Substitutions in a minibinder against a CENP-V/GFA domain-containing protein

The target is a CENP-V/GFA domain-containing protein: MSSMERKKVNGSCHCGFIKYTAIIKINPETGDIKPANRCNCSFCRKMSTTNHHLDGPQDFELISPASADEVATYSGEVKTCPRRFCSKCGVHVWMEGYYEYAGTKHELNVINLATIDQPQEGVDLSKVKPTYSNMLNGQPGPPGDVPFPHGMI

The starting minibinder is: GLSEEERRRREAERIFRSMYANMSPSERRRLIRLYEKALRNGGSEESLEEMKEFLRFIFFMYAIRQNLLYSEEEFEEKIDLFAEIFMEMYEELQ

Modelled complex:
């Protein structure tokens, strides 16, 4: 926490249709990026996403295409937080929006860490140590440092 | 020195204050409304259940974002402590 620095990075899908910048939180001594969370829910597992929660919407900038309206979405059960993916190469890139819980809106601004471009100065994704969430039973519980049953490989 | 229980409560207080400071105004209002509802219903453990479920979600998101690793038992204990800490804070502000 106190050792984390905010760093602007470039990211993209595989084919280059989606390009963005984001401000991430990285430990400059170890290269670790936190959070780097892998959830065992069906969506996160099947998209193989490693979720990095940004500090807010101001920390994400779509460079191309010109508007997020040109980027394909998938909403599943949560209609207010569309998942943005490249319809040309299939890569899930980010999600933004909110979901409601107990009558309160909770903003989400999350990138898939795998979409941060490599090589890139000051960022080496091999240094990242993920944490894991268990969302199969629907009740939120503590994250762990190893995968939960039926979770990520 | 402090007892083990006192140490755990002081840690929970530090975490809760950080969590509360990071809540949006609407999240804080929701927590207040849930507690006030519980008070109208007698303040029993059952009447506090909705407030604790809200705190569970807030703590879950906080733990992910802050990379906090807890056992299931520690996680549940902290939720109970968060509720107690909030109730004391609310009463002091009245």
């Amino acid at each position: 926490m106190s050792s984390m620095e905010r760093k602007k990075v470039n990211g993209s899908c595989h084919c280059g249709f989606i390009k963005y910048t984001a401000i991430i939180k990285i430990n400059p001594e170890t290269g670790d990026i936190k959070p780097a969370n892998r959830c065992n829910c069906s969506f996160c597992r099947k998209m193989s996403t490693t979720n990095h929660h940004l500090d807010g919407p101001q920390d994400f900038e779509l460079i191309s295409p010109a508007s997020a309206d040109e980027v394909a979405t998938y909403s599943g059960e949560v209609k207010t937080c569309p998942r943005r993916f490249c319809s040309k190469c299939g890569v899930h890139v980010w999600m933004e929006g909110y979901y409601e819980y107990a009558g309160t809106k909770h903003e989400l601004n999350v990138i898939n860490l795998a979409t941060i471009d490599q090589p890139q100065e000051g960022v080496d994704l091999s240094k990242v140590k993920p944490t894991y969430s268990n969302m199969l039973n629907g009740q939120p519980g503590p994250p762990g440092d190893v995968p939960f049953p039926h979770g990520m490989i | 020195g402090l007892s083990e229980e006192e140490r755990r409560r002081r840690e929970a207080e530090r975490i809760f204050r950080s969590m509360y400071a990071n809540m949006s105004p609407s999240e804080r209002r929701r927590l207040i409304r849930l507690y006030e509802k519980a008070l109208r219903n007698g303040g029993s453990e059952e009447s506090l259940e909705e407030m604790k479920e809200f705190l569970r979600f807030i703590f879950f998101m906080y733990a992910i974002r802050q990379n906090l690793l807890y056992s299931e038992e520690e996680f549940e204990e902290k939720i109970d402590l968060f509720a107690e800490i909030f109730m004391e804070m609310y009463e002091e502000l009245q």

All structures and outcomes here are computed, so statements about binding describe the predicted interface and have not been checked by experiment.

1. The starting binder is the first template, meaning the best design so far, on which substitutions are made and against which they are judged. Phe60→Tyr changes a helix 3 residue that rests against the target's Met135, Pro140 and Gly141. The predicted effect is neutral, and Phe60 stays. Tyrosine keeps the Met135 and Pro140 contacts and hydrogen bonds to target Ser133, but gives up Gly141, so gain and loss may cancel.

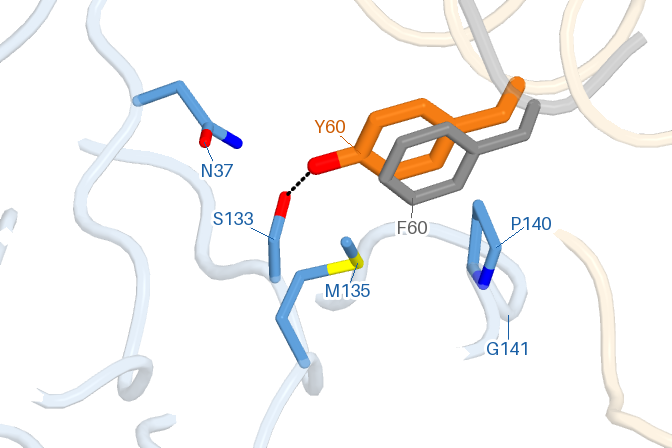
Phe60→Tyr, with the old side chain in gray, the new one in orange, and target residues including Ser133, Met135 and Pro140 in blue. Dashes in these pictures mark polar contacts in a single prediction; the text goes by what most predictions agree on, which may be fewer bonds.

2. This design combines Glu53→Asp and Phe57→Leu in helix 3. Glu53 only grazes target Tyr101 and Gln139, while Phe57 sits among target Tyr99, Tyr101 and His106. The pair is computed to be unfavorable and is dropped. The binder can no longer be placed reliably on the target. Removing a ring from an aromatic cluster is the likelier cause, although neither substitution is tested alone.

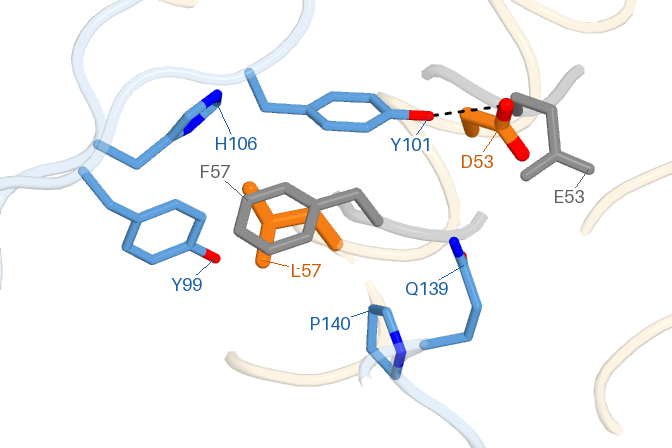
Glu53→Asp and Phe57→Leu near target Tyr99, Tyr101, His106 and Gln139.

3. Glu27→Lys in helix 2 comes with Arg65→Lys in helix 3. Glu27 touches target Thr104 and hydrogen bonds to His106; Arg65 lies against target His53 and hydrogen bonds to the Glu107 backbone. Together they are expected to make little difference, and neither is kept. Lys27 retains the same contacts, while Lys65 keeps His53 but loses the backbone bond. A negative charge at binder position 27 therefore seems dispensable.

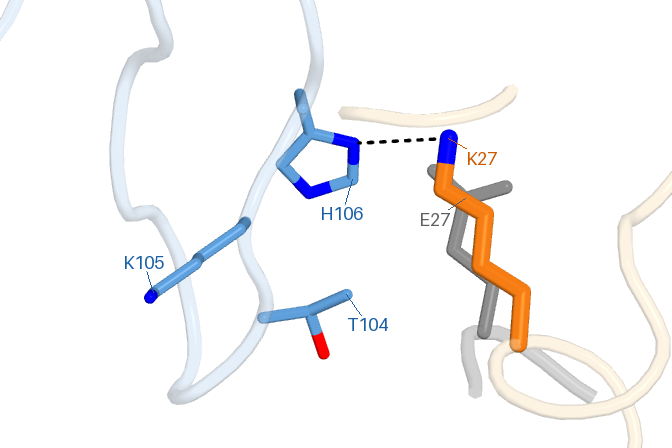
Glu27→Lys beside target Thr104, Lys105 and His106.

4. Ile64→Ala shortens a helix 3 side chain that contacts the target's Asn37 and Pro143. This is expected to hurt, so Ile64 remains. No dependable bound arrangement emerges, probably because a lone methyl group cannot fill the space that isoleucine occupies between the proteins.

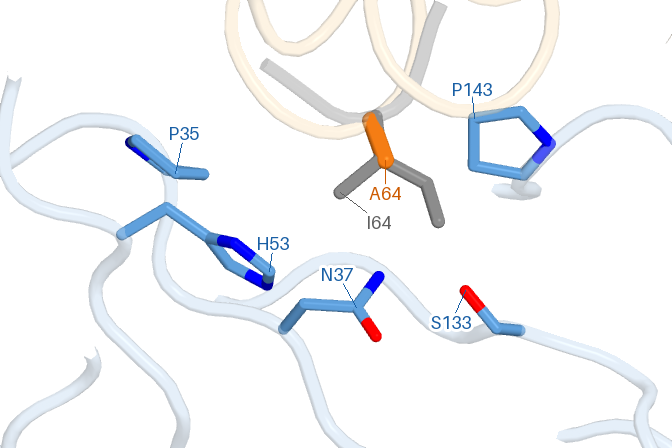
Ile64→Ala with target Pro35, Asn37 and Pro143.

5. Glu27→Asp is paired with Gln66→Glu. Glu27 meets target Thr104 and His106, whereas Gln66, in helix 3, has no consistent partner on the target. The predicted effect is negative, and the template stands. The binder's position becomes uncertain. Aspartate may hold its carboxylate poorly for bonding to His106, or the added charge at 66 may be unwelcome; the design cannot separate these possibilities.

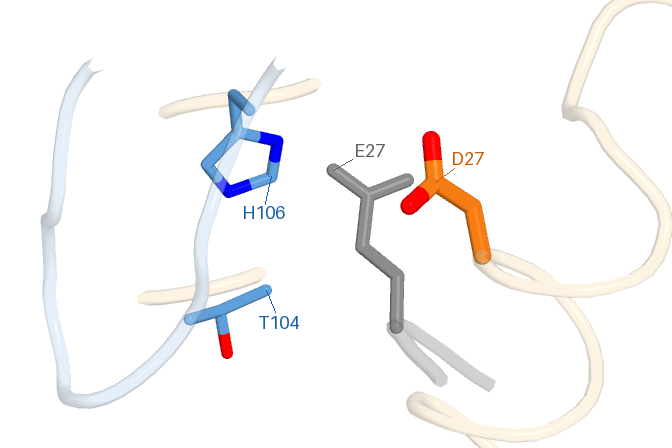
Glu27→Asp next to target Thr104 and His106.

6. Leu69→Glu alters the binder loop after helix 3, where leucine lies along target Pro143, Gly144 and Asp145. The substitution is computed to be unfavorable and is discarded. The modelled complex is too doubtful to supply new contacts. Plausibly, glutamate both removes nonpolar cover from the proline and brings a repelling charge toward Asp145.

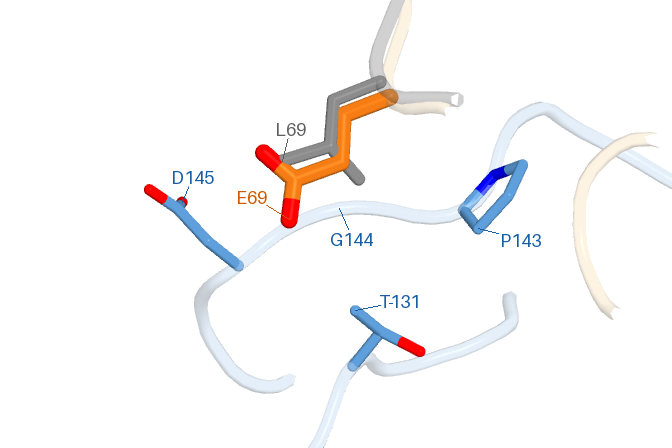
Leu69→Glu alongside target Pro143, Gly144 and Asp145.

7. In helix 4, Phe75→Leu replaces a ring that covers target Gly141 and Pro142. The predicted effect is negative, leaving Phe75 in place. The variant has no well-defined docking position. Glycine leaves its backbone accessible and proline pairs well with aromatic faces, so a branched aliphatic group may match this surface less well than a flat ring.

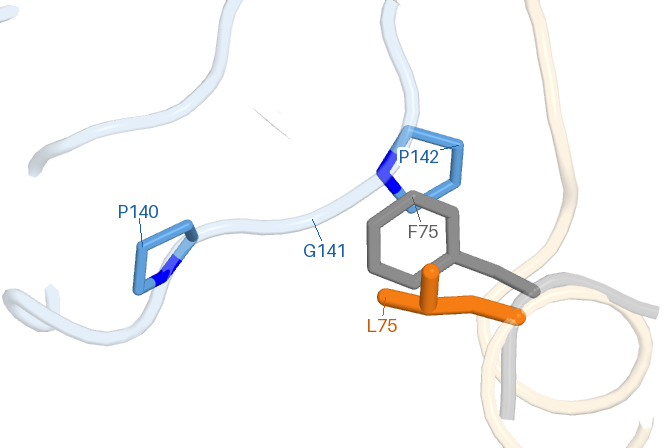
Phe75→Leu, laid onto the template's pose, with target Pro140, Gly141 and Pro142.

8. Met61→His changes a helix 3 residue in only light contact with target His53 and Leu108. It is expected to hurt, and methionine is retained. The prediction does not settle on a binding mode, which such faint original contacts hardly explain. Perhaps a rigid, polar ring fits badly where a flexible, nonpolar chain can adapt.

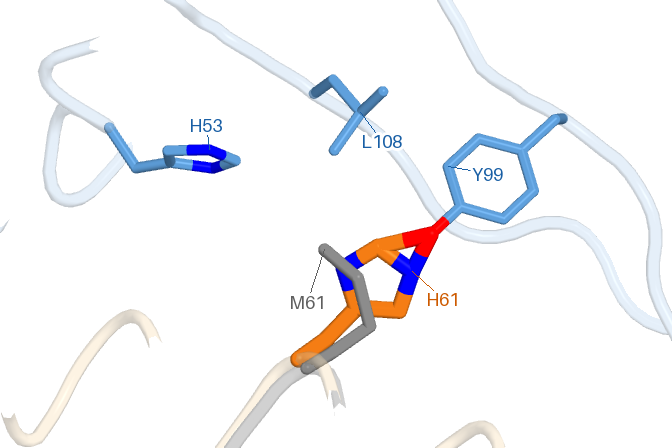
Met61→His near target His53, Tyr99 and Leu108.

9. Phe75→Trp enlarges the ring over the target's Gly141 and Pro142. The result is computed to be neutral, so the template keeps phenylalanine. Tryptophan preserves those contacts and extends to target Pro143, while binder Arg56 loses its hydrogen bond to the backbone of target Pro140. The site appears to accept a larger aromatic group without rewarding it.

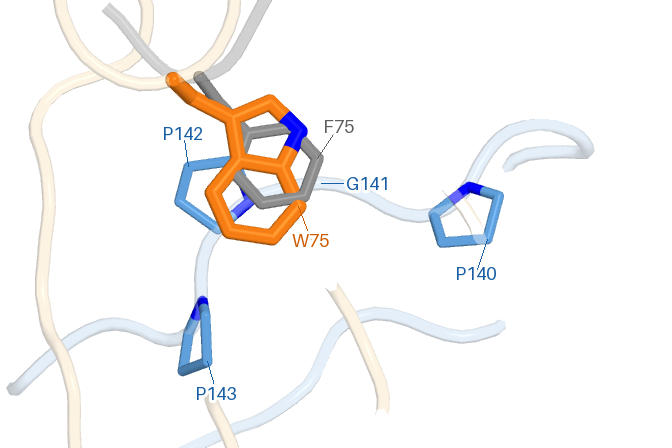
Phe75→Trp with the target stretch from Pro140 to Pro143.

10. Here Glu27→Asp accompanies Leu68→Phe. Glu27 contacts target Thr104 and His106, and the loop residue Leu68 just brushes target Pro143. The combination is computed to be unfavorable and is not adopted. Its interface cannot be modelled with confidence. Sharing Asp27 with design 5 makes that residue a suspect, but the bulkier side chain at 68 could also be responsible.

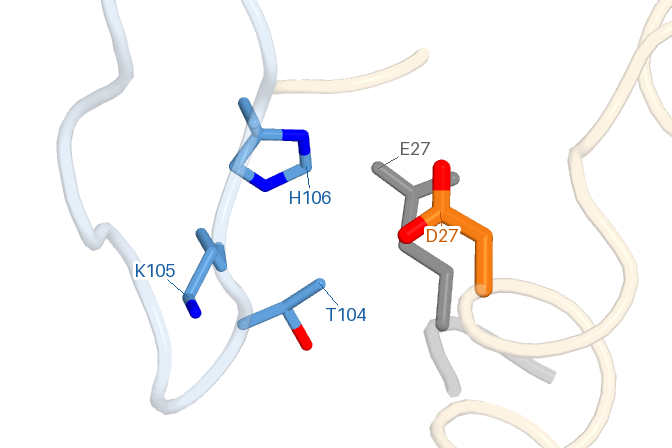
Glu27→Asp with target Thr104, Lys105 and His106.

11. Ile64→Tyr puts an aromatic side chain where isoleucine meets target Asn37 and Pro143. The predicted effect is negative, and Ile64 again stays. There is no trustworthy placement to inspect. Since alanine also fares worse, the likely explanation is a space of limited size that alanine underfills and tyrosine crowds.

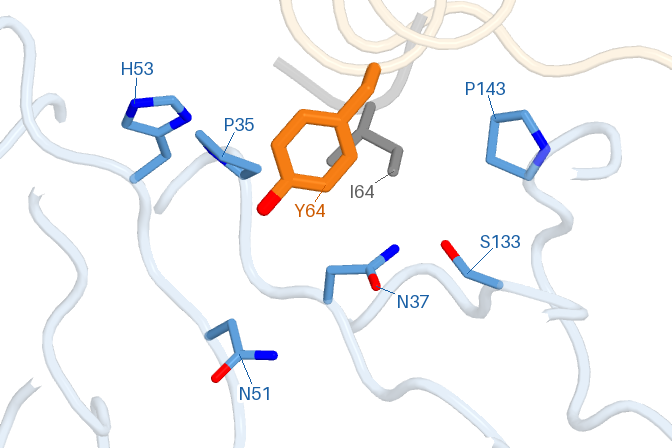
Ile64→Tyr among target Pro35, Asn37, His53 and Pro143.

12. Phe60→Leu exchanges the ring against target Met135, Pro140 and Gly141 for a branched aliphatic group. This is expected to hurt and is set aside. How the variant sits on the target is unresolved. Hydrophobicity alone seems insufficient here: leucine may be too short, or the wrong shape, to reach the surface that phenylalanine and tyrosine touch.

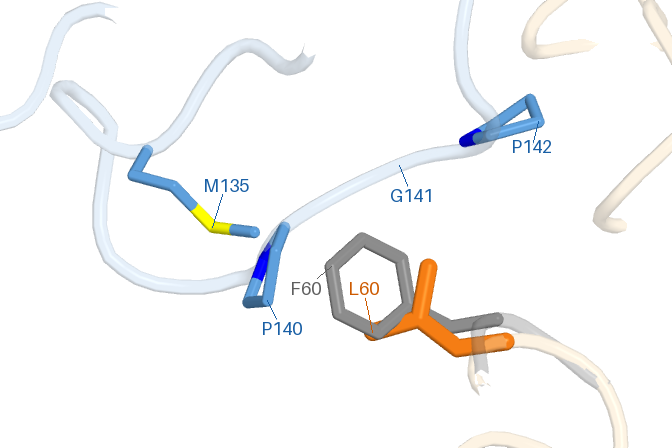
Phe60→Leu facing target Met135, Pro140 and Gly141.

13. Phe60→Met places an unbranched side chain at the same site, where the ring contacts target Met135, Pro140 and Gly141. The predicted effect is positive, and this design becomes the template. Methionine keeps all these partners. Binder Phe57 now also reaches target Pro140, although Arg56 loses its hydrogen bond to that proline's backbone. Longer and more flexible than leucine, methionine may span the gap while letting its neighbors settle more closely than a ring does.

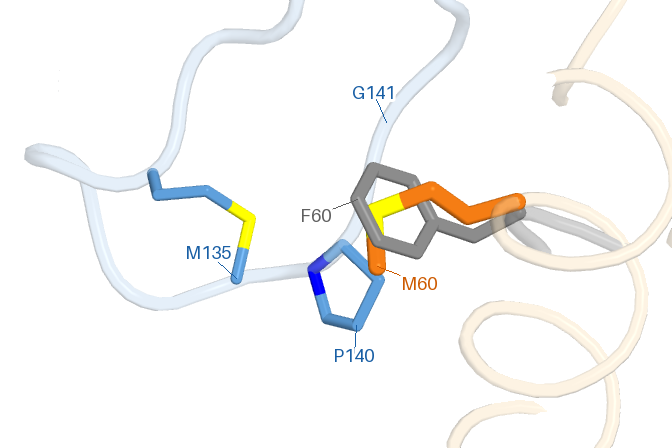
Phe60→Met facing target Met135, Pro140 and Gly141.

14. On the Met60 template, Phe75→Met replaces the ring lying on target Gly141 and Pro142. It is computed to be strongly unfavorable, so Phe75 is kept. No credible bound geometry is found. With leucine also worse and tryptophan tolerated, this position seems to need an aromatic face, and what suits one phenylalanine site need not suit another.

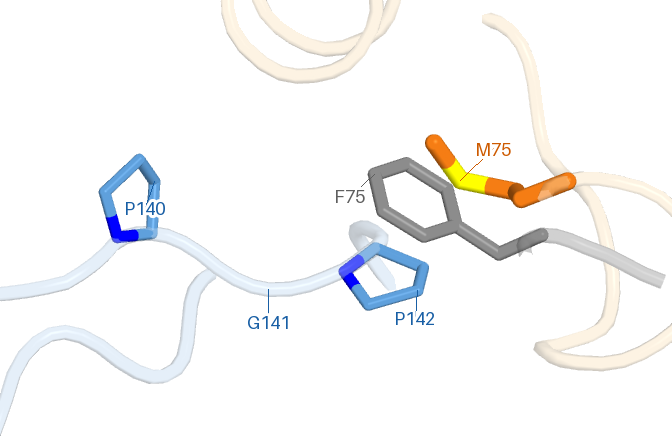
Phe75→Met over target Pro140, Gly141 and Pro142.

15. Glu27→Asn puts a shorter, uncharged residue in place of the glutamate that touches target Thr104 and bonds to His106. The predicted effect is negligible, and Glu27 remains. Asparagine instead hydrogen bonds to the backbone of target Lys105. Binder Arg30 gains contact with target Gly103, and binder Met61 with target His106, which may compensate for what is lost. Asparagine is about the size of aspartate, so shortening alone is unlikely to explain designs 5 and 10.

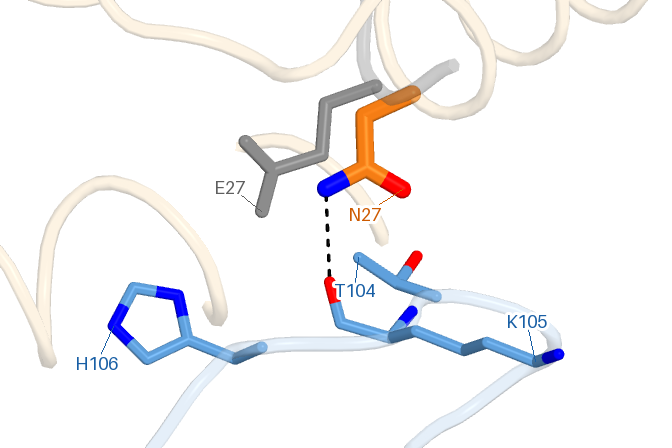
Glu27→Asn beside target Thr104, Lys105 and His106.

16. Leu69→Asp introduces a short acidic side chain where leucine runs along target Pro143, Gly144 and Asp145. The substitution is expected to hurt, and the template is unchanged. As with glutamate, the binder's placement is unreliable. Both results suggest that a carboxylate is a poor match for this partly nonpolar, partly acidic stretch.

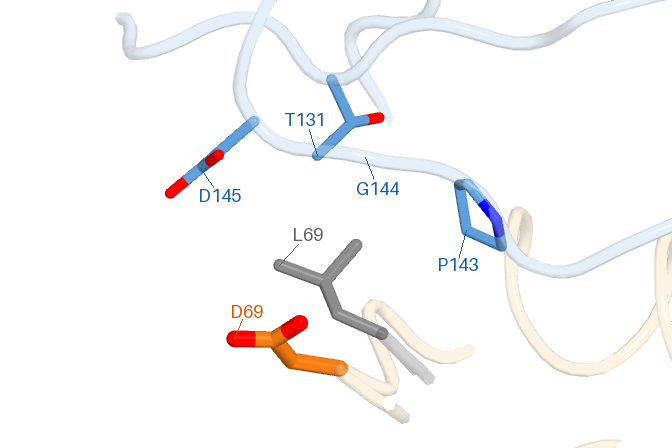
Leu69→Asp alongside target Pro143, Gly144 and Asp145.

17. Ala63→Ser adds a hydroxyl to a small helix 3 residue touching target Pro143. It is computed to be favorable, and Ser63 joins Met60 in the template. Serine still touches Pro143 and forms no new hydrogen bond to the target, while binder Arg56 loses contact with target Pro140. These contacts do not account for the improvement.

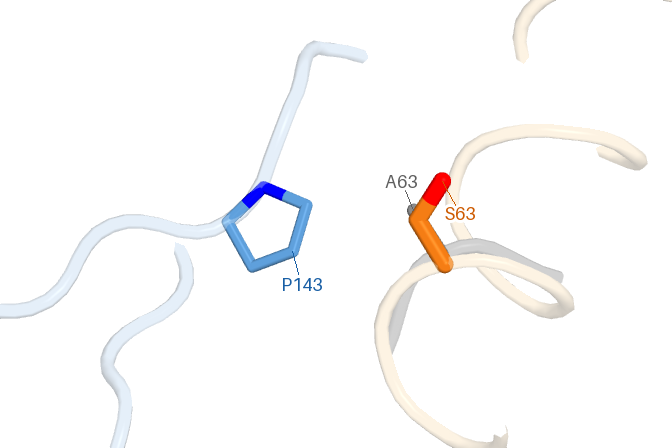
Ala63→Ser next to target Pro143.

18. Phe54→Gln in helix 3 is combined with Ile79→Leu in helix 4. In the template, Phe54 leans on target Ala102, Thr104 and His106, and Ile79 makes no lasting contact with the target. The predicted effect is strongly positive, and both are kept. Gln54 hydrogen bonds to Thr104, while Leu79 still has no steady partner. Binder Arg56 gains packing against target Gln139 and Pro140, as does binder Ile58 against His106. Meanwhile, binder Arg30, Met60 and Arg65 lose their packing against target Thr104, Gly141 and His53, respectively. An amide may suit the threonine-bearing loop better than a bulky ring and let the helix reseat, but Leu79 could contribute through the binder's own packing, so the credit belongs to the pair.

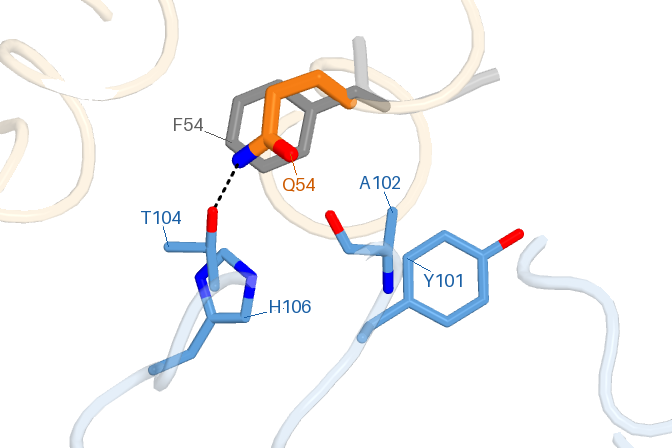
Phe54→Gln with target Tyr101, Ala102, Thr104 and His106.

Design 18 is the best overall, with a confidently modelled interface that is predicted to be far better than the starting one. It carries Phe54→Gln, Phe60→Met, Ala63→Ser and Ile79→Leu: GLSEEERRRREAERIFRSMYANMSPSERRRLIRLYEKALRNGGSEESLEEMKEQLRFIFMMYSIRQNLLYSEEEFEEKLDLFAEIFMEMYEELQ

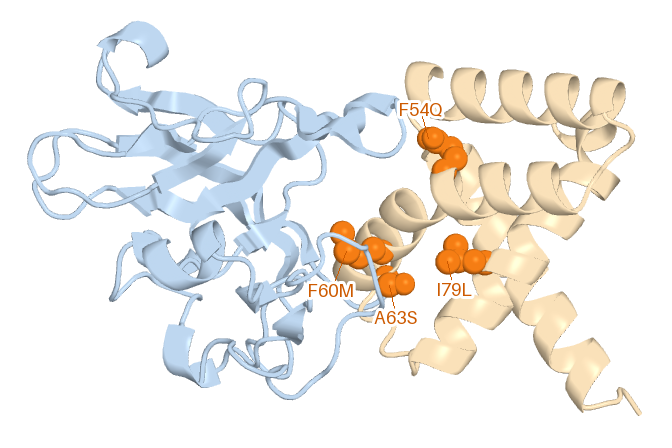
The whole final complex, with the target in pale blue, the binder in pale orange, and side chains that differ from the start as orange spheres.

The predictions favor a binder that engages both the target's aromatic patch of Tyr99, Tyr101 and His106 and its proline- and glycine-rich loop from Gln139 to Asp145. Binder Phe57 bridges these surfaces and is probably best left aromatic. Along the loop, the preferred binder residues are a long, flexible methionine at 60, a small serine at 63, a medium-sized isoleucine at 64, a nonpolar leucine at 69 and an aromatic ring at 75. Methionine is also preferred to histidine at 61, beside target His53.

Near the target's Thr104, the predictions favor polar partners: glutamine at binder position 54, tested only with Leu79, and a hydrogen-bonding residue at 27, where charge seems to matter little. They argue against acidic residues at 69, aliphatic replacements at 75, leucine at 60, and much smaller or larger side chains at 64. Asp27 and Leu57 also look worth avoiding, though the evidence for each comes only from paired substitutions.